The target was a core-binding (CB) domain-containing protein from Pseudonocardiaceae.

Target sequence: MAWVEKRRGGFRVRYRLDDGTIFTESGFATQDEAEDRAADVESDQRRRRFTDPRLAQTTIDEWIRAWSDAHHAADVTLATYDSHIRNHILPRWSGTALGDIARIEVKGWVNKKLRPNLADKTVRDILVLFSMILGEAVDEGLIGANPCRKLRISFDERPERPHASSDEVDALAAG

Starting minibinder: MTPEERARRMEELKRERRALREERRRLREEGRQREMSRSEADRIRRRLQEIFFRIQQLQYELIQLMREEEAAAQ

The predicted pose of the binder on its target:
């Protein structure tokens, strides 16, 4: 059940979550906007398509702990993931809610923090890992879309080998 | 709840999540087969949706328990 409440200066949408908690979305300028949102929430809840908005408030730190409980790979692979997480992912993203990780900010991070300091292969490996972590968050209902999907990063050609295009990164994120 | 009760509850939830993740993997592989009846495809789709909502519930509860654990350690 979702409903609209009038407030001085605007409107808010409130709705009941599965555990009975009431969640509030504020900042609607008109009654029509708020009522449209309330109808969308009710429709999504009735169709069992509703993603609990509190899960998007999970920080990347919290999600990595929850994600990594599984023994997904050999010990060497886990050590490499841990190194990338500790040295590159968490320094930028620690404390950030999953829902606040925006595509443009990921692109900026890659271009301004990673690429100036790391070999292209290492940058790709870090981005693939980050995308995989966020893709699993989509699969498990914490966020609605992977911000790394279709991310376009141009890598310079090097004498030894060509680098992957943004299409290749998108394909890995989808997998 | 006590630290020991919390740890037991977390392990129970993780065990259920692992089982659901494995069932999800199997159903996704089965769903890629091009030679199945409409009723089989519908069953797979409905079960994947059930798994999605249950995993979401498990993740929410696990994250709350993890936060309580961290708060108690502070």
């Amino acid at each position: 059940m979702a409903w609209v409440e009038k407030r001085r200066g605007g409107f808010r949408v409130r709705y009941r979550l599965d555990d009975g908690t009431i969640f509030t979305e504020s900042g609607f300028a008109t009654q029509d906007e708020a009522e449209d949102r309330a109808a969308d929430v009710e429709s999504d809840q009735r169709r069992r398509r509703f993603t609990d908005p509190r899960l998007a408030q999970t920080t990347i730190d919290e999600w990595i702990r929850a994600w990594s409980d599984a023994h997904h790979a050999a010990d060497v692979t886990l050590a490499t993931y841990d190194s990338h997480i500790r040295n590159h992912i968490l320094p930028r993203w620690s404390g950030t809610a999953l829902g606040d990780i925006a595509r443009i900010e990921v692109k900026g991070w890659v271009n301004k923090k990673l690429r100036p300091n790391l070999a292209d292969k290492t940058v790709r490996d870090i981005l693939v890992l980050f995308s995989m972590i966020l893709g699993e968050a989509v699969d498990e209902g914490l966020i609605g879309a992977n911000p790394c999907r279709k991310l376009r990063i141009s890598f310079d050609e090097r004498p030894e080998r060509p680098h992957a295009s943004s299409d290749e990164v998108d394909a890995l994120a989808a997998g | 709840m006590t630290p020991e009760e919390r740890a037991r509850r977390m392990e129970e939830l993780k065990r259920e999540r692992r089982a659901l993740r494995e069932e999800r993997r199997r159903l996704r592989e089965e769903g890629r087969q091009r030679e199945m009846s409409r009723s089989e495809a519908d069953r797979i789709r409905r079960r994947l949706q059930e798994i999605f909502f249950r995993i979401q519930q498990l993740q929410y509860e696990l994250i709350q328990l993890m936060r309580e654990e961290e708060a108690a350690a502070q």

Every structure and binding outcome here was computed, and none was checked by experiment.

The first design was E50Y+I63T, both on the binder's second helix. Glu50 had only grazed the target's Arg48, while Ile63 rested against its Thr58. Predicted affinity decreased sharply, and no reliable binding pose emerged. A polar threonine may have been a poor substitute for isoleucine, but the bulky tyrosine could also have been responsible.

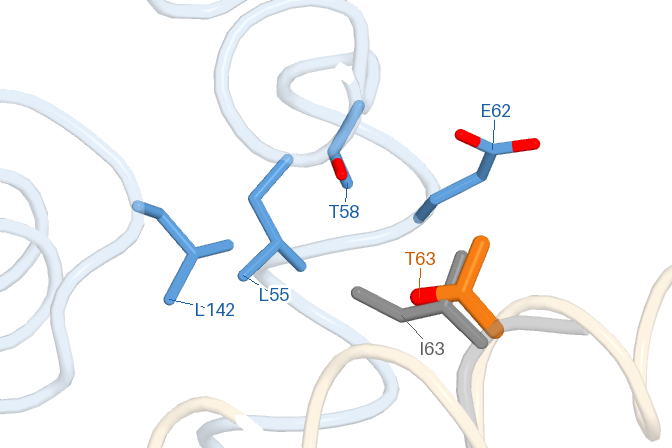
I63T overlaid on the earlier pose near target Leu55, Thr58, Glu62 and Leu142, with the old side chain gray, the new one orange and target residues blue. These views use one predicted model apiece and draw its polar contacts as dashes; the text counts only contacts that most of the models share.

Next came R24K+E69Y. Arg24, on the first helix, had hydrogen-bonded to the backbone of target Asp139 and formed a salt bridge with Glu140. Glu69, on the second, had paired with target Arg65. The result was a decrease in predicted affinity. Lys24 bridged to both acids, but Tyr69 found no lasting partner, so the lost charge pair was a plausible cause.

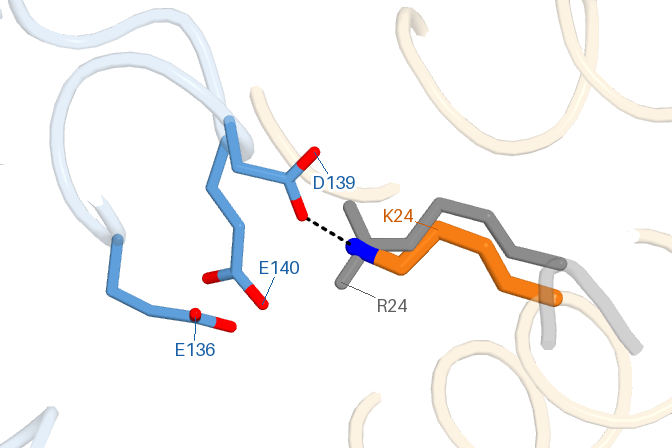
R24K beside target Glu136, Asp139 and Glu140.

Q59M+I63V altered the middle of the second helix. Gln59 had lain against target Trp63 and Leu142 while hydrogen-bonding to Glu140, and Ile63 had touched target Thr58. Predicted affinity increased, and this design replaced the start as the incumbent. Both new residues kept the packing, though Met59 gave up the hydrogen bond, and binder Arg17 and Arg21 gained salt bridges to target Glu140 and Glu136, respectively. Methionine probably suited its greasy neighbors, although neither edit was tested alone.

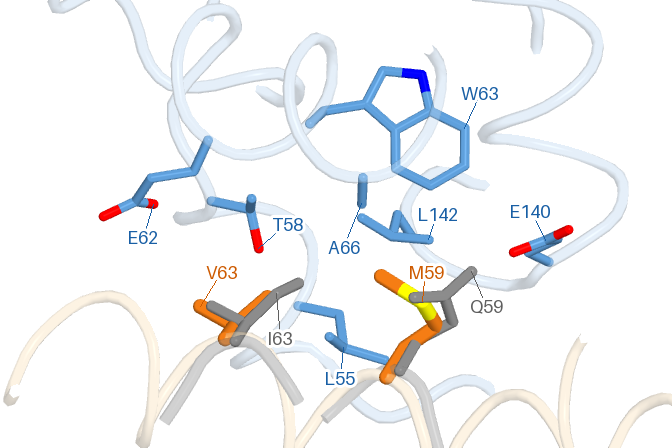
Q59M+I63V among target Thr58, Trp63, Glu140 and Leu142.

M59F+M66Q replaced two methionines on that helix: Met59, against target Trp63 and Leu142, and Met66, against target Glu62 and Arg65. A large decrease in predicted affinity followed. Phe59 additionally reached target Thr58 and Ala66, Gln66 kept only Arg65, and contacts with target Asp139 were lost elsewhere. The rigid ring may have fitted at its neighbors' expense, or glutamine may have packed less well.

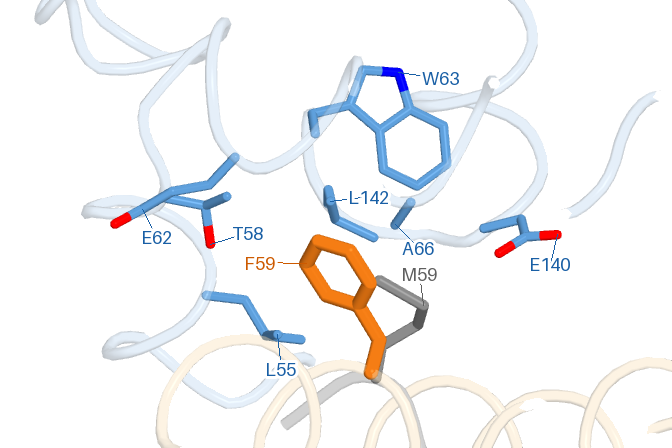
M59F with target Thr58, Trp63, Ala66 and Leu142.

In R24I+Q56N, isoleucine replaced the arginine that held target Asp139 and Glu140. Gln56, on the second helix, had hydrogen-bonded to the backbone of target Phe50 and Asp52 and touched Thr51, Leu55 and Gly141. Predicted affinity fell steeply. There was no trustworthy pose to explain why, though removing a positive charge beside two acids was a reasonable suspect.

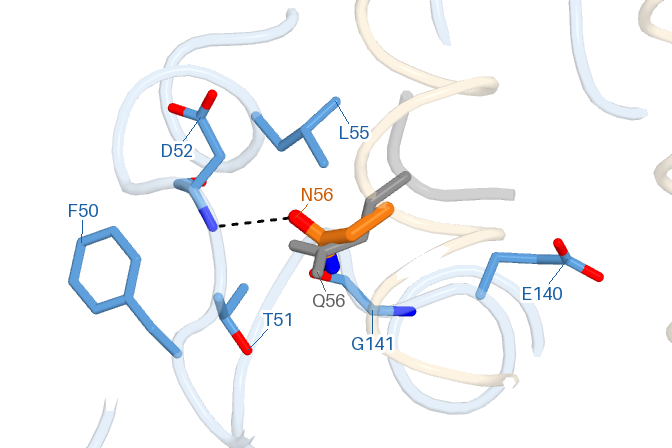
Q56N near target Phe50, Thr51, Asp52 and Leu55.

M59L+R67T changed the methionine facing target Trp63 and Leu142, along with Arg67, which had paired with target Glu62 and bonded to the backbone of Gln57. This design decreased predicted affinity greatly. The pose shifted, with Leu59 keeping both hydrophobic partners and Thr67 making just a hydrogen bond to Glu62. Losing arginine's reach and charge may have mattered, as may leucine's branched shape.

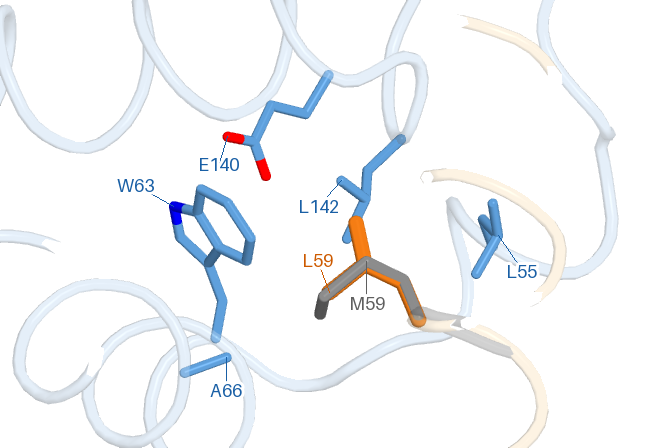
M59L near target Trp63 and Leu142, with the old binder overlaid on the new pose.

The next design was R21K+M59Q. On the first helix, Arg21 had touched target Ala70 and bridged Glu136 and Glu140, while Met59 sat against target Trp63 and Leu142. Predicted affinity dropped far below the incumbent's, and the binder could not be placed with confidence. Since the starting design had docked with Gln59, suspicion fell partly on lysine, which spans two acids less readily than arginine.

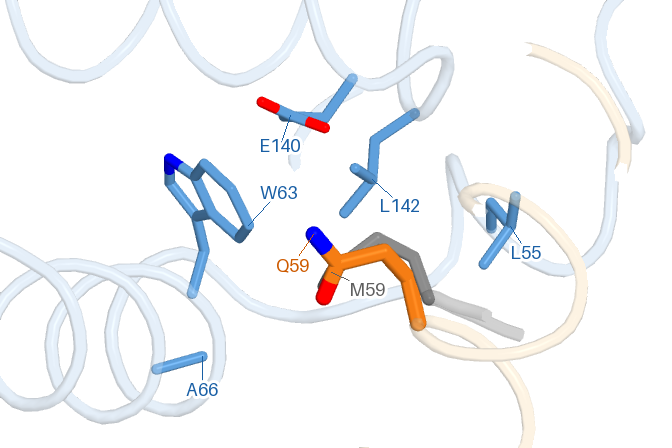
M59Q beside target Trp63, Glu140 and Leu142.

R17N+Q57T put an edit on each helix. Arg17 had bonded to the backbone of target Ala66 and paired with Glu140, whereas binder Gln57 had no consistent partner. Here predicted affinity decreased markedly. Asn17 made only a hydrogen bond to Glu140 and Thr57 stayed unengaged, pointing to the loss of the long, charged arginine as the likelier cause.

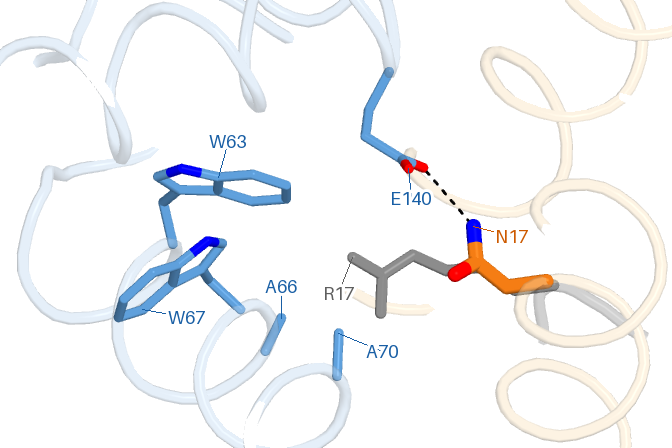
R17N near target Ala66, Ala70 and Glu140.

M59A+V63I trimmed the side chain touching target Trp63 and Leu142 and enlarged the one touching target Thr58. Predicted affinity decreased. Ile63 still met Thr58, but Ala59 merely brushed target Leu55 and Leu142, probably leaving the hydrophobic patch underfilled.

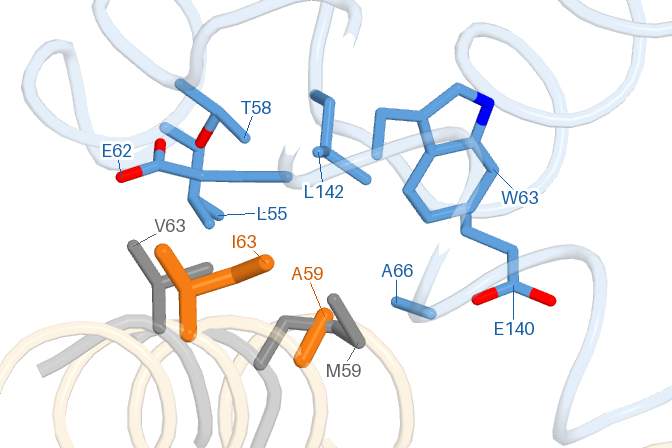
M59A+V63I among target Leu55, Thr58, Trp63 and Leu142.

F52Y+V63I combined the same edit beside target Thr58 with one at the second helix's Phe52, which had leaned on target Asp139 and Gly141. Predicted affinity held roughly steady, and the incumbent stayed. Both residues kept their partners, and Tyr52 added contact with target Arg49 and a hydrogen bond to the backbone of Phe50. Binder Gln56 and Arg67 lost bonds to the target's backbone, perhaps offsetting those gains.

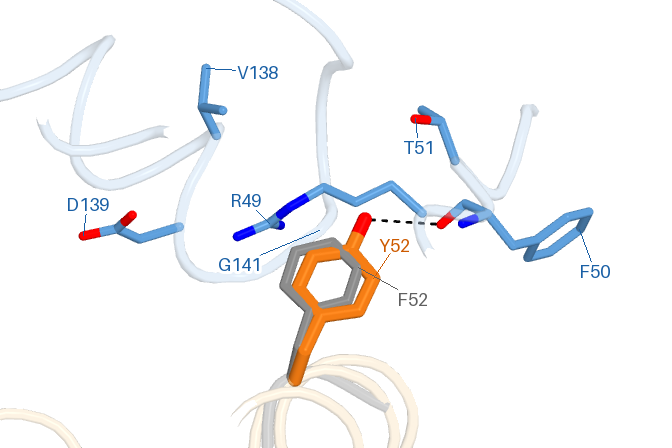
F52Y near target Arg49, Phe50, Asp139 and Gly141, with the old binder overlaid on the new pose.

I55L+Y60L introduced two leucines into the second helix. Ile55 had rested on target Glu140, and Tyr60 had lain against target Arg54 and Leu55, hydrogen-bonding to the former. An increase in predicted affinity made this the incumbent. Leu55 of the binder scarcely reached Glu140, while Leu60 nestled against target Asp52, Arg54 and Leu55. A compact nonpolar side chain may have fitted there better than tyrosine, though either edit could have contributed.

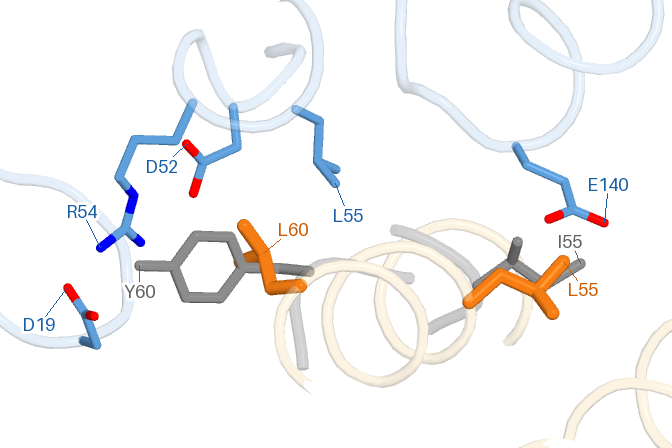
I55L+Y60L with target Asp52, Arg54, Leu55 and Glu140.

F52L+Q56K followed. Phe52 had contacted target Asp139 and Gly141, and Gln56 had bonded to the backbone of target Phe50 and Asp52 while touching Leu55 and Gly141. Predicted affinity increased again, and both edits were carried forward. Leu52 now met target Glu140, and Lys56 kept only target Leu55. These sparser contacts did not explain the gain, although extra positive charge might have suited the acidic surface.

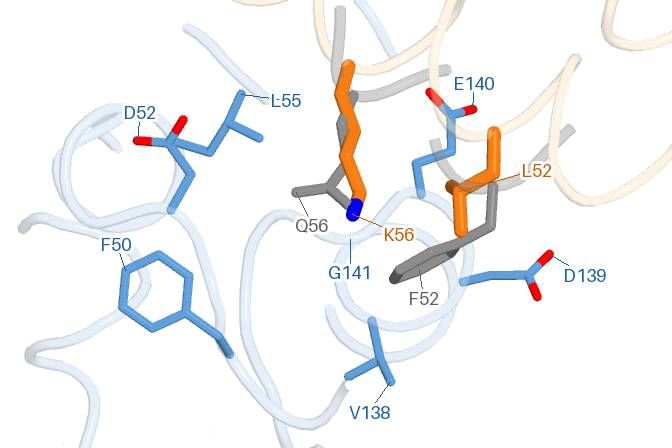
F52L+Q56K near target Phe50, Asp52, Leu55, Asp139 and Glu140.

With K14Y+M59R, the edits fell on the first helix's Lys14, next to target Asp69, and on Met59, by now surrounded by target Leu55, Trp63, Ala66 and Leu142. The decrease in predicted affinity was large, and no dependable pose was found. Burying a charge in that hydrophobic patch was probably costly, though tyrosine also removed a positive charge near Asp69.

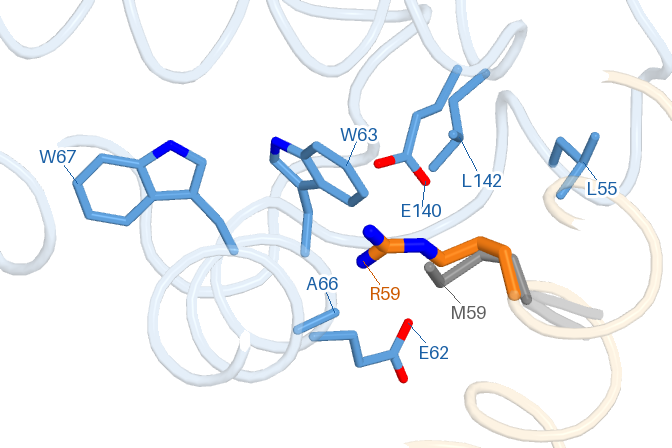
M59R overlaid on the earlier pose among target Leu55, Trp63, Ala66 and Leu142.

R17K+V63I made two conservative swaps. Arg17 had touched target Ala66, bonded to its backbone and paired with Glu140, while Val63 only skimmed target Thr58 and Glu62. Predicted affinity went down. Lys17 kept the salt bridge but lost Ala66, Ile63 met Thr58, and binder Arg18 lost its bridge to target Asp69. Because V63I had appeared in a neutral design, lysine's more limited hydrogen bonding seemed the likelier explanation.

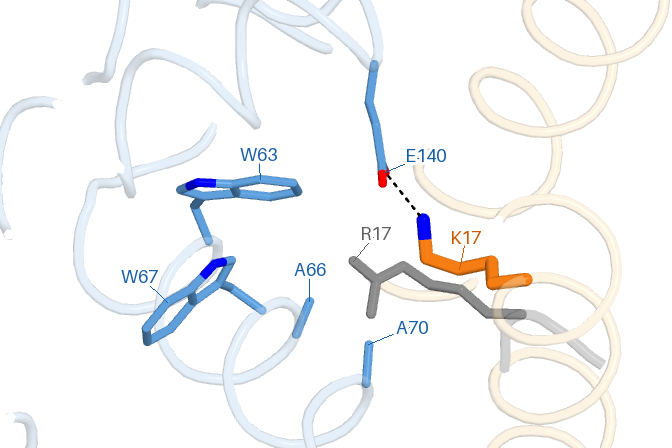
R17K beside target Ala66, Ala70 and Glu140.

F53L+Q57L changed two second-helix residues at the interface's edge, where Phe53 had faint contact with target Asp18, and Gln57 with target Asp19. Predicted affinity was essentially unchanged, so the edits were not kept. Each leucine settled against the corresponding aspartate, but nonpolar contact with charged loop residues presumably offered little.

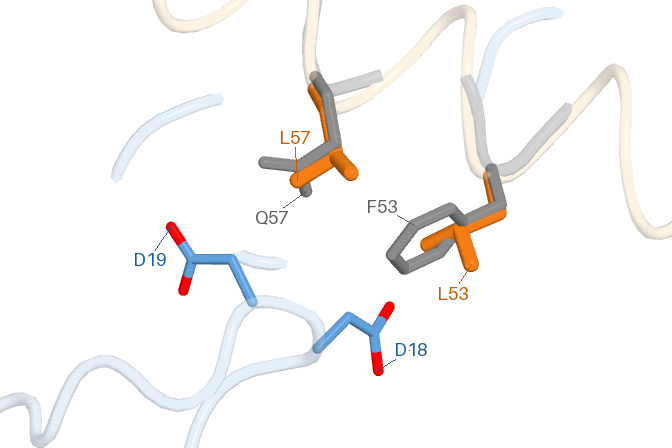
F53L+Q57L beside target Asp18 and Asp19.

The best design overall carried F52L+I55L+Q56K+Q59M+Y60L+I63V, and its predicted affinity was far above that of the start.

Final minibinder: MTPEERARRMEELKRERRALREERRRLREEGRQREMSRSEADRIRRRLQEILFRLKQLMLELVQLMREEEAAAQ

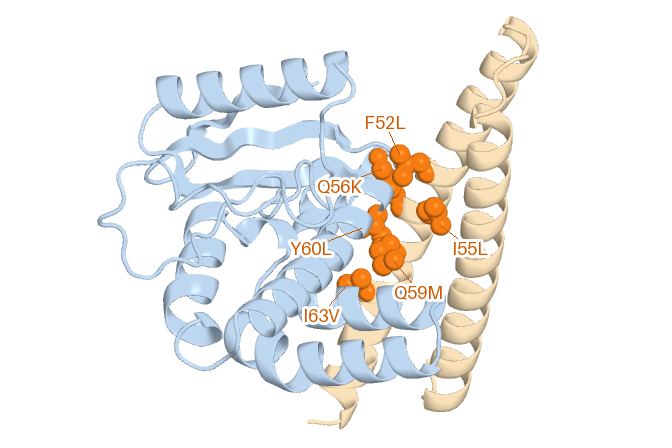
The final complex, with the target pale blue, the binder pale orange and side chains that differ from the start as orange spheres.

The predictions favored a binder whose first helix offered arginines to the target's acids: Arg17 and Arg21 to Glu140, Arg21 also to Glu136, Arg24 and Arg28 to Asp139, and Arg18 to Asp69. On the second helix, they favored a flexible, nonpolar Met59 against target Leu55, Trp63, Ala66 and Leu142, supported by binder Leu52, Lys56 and Leu60. Farther along, binder Met66, Arg67 and Glu69 supplied packing and complementary charges for target Glu62 and Arg65.

Because edits came in pairs, the warnings for individual positions remained inferences. The predictions disfavored designs that replaced binder Arg17, Arg21 or Arg24, even with lysine, that gave up the charges at 67 or 69, or that put polar residues at 63 or 66. They also disfavored every design that traded Met59 for an aromatic, branched, tiny, polar or charged side chain.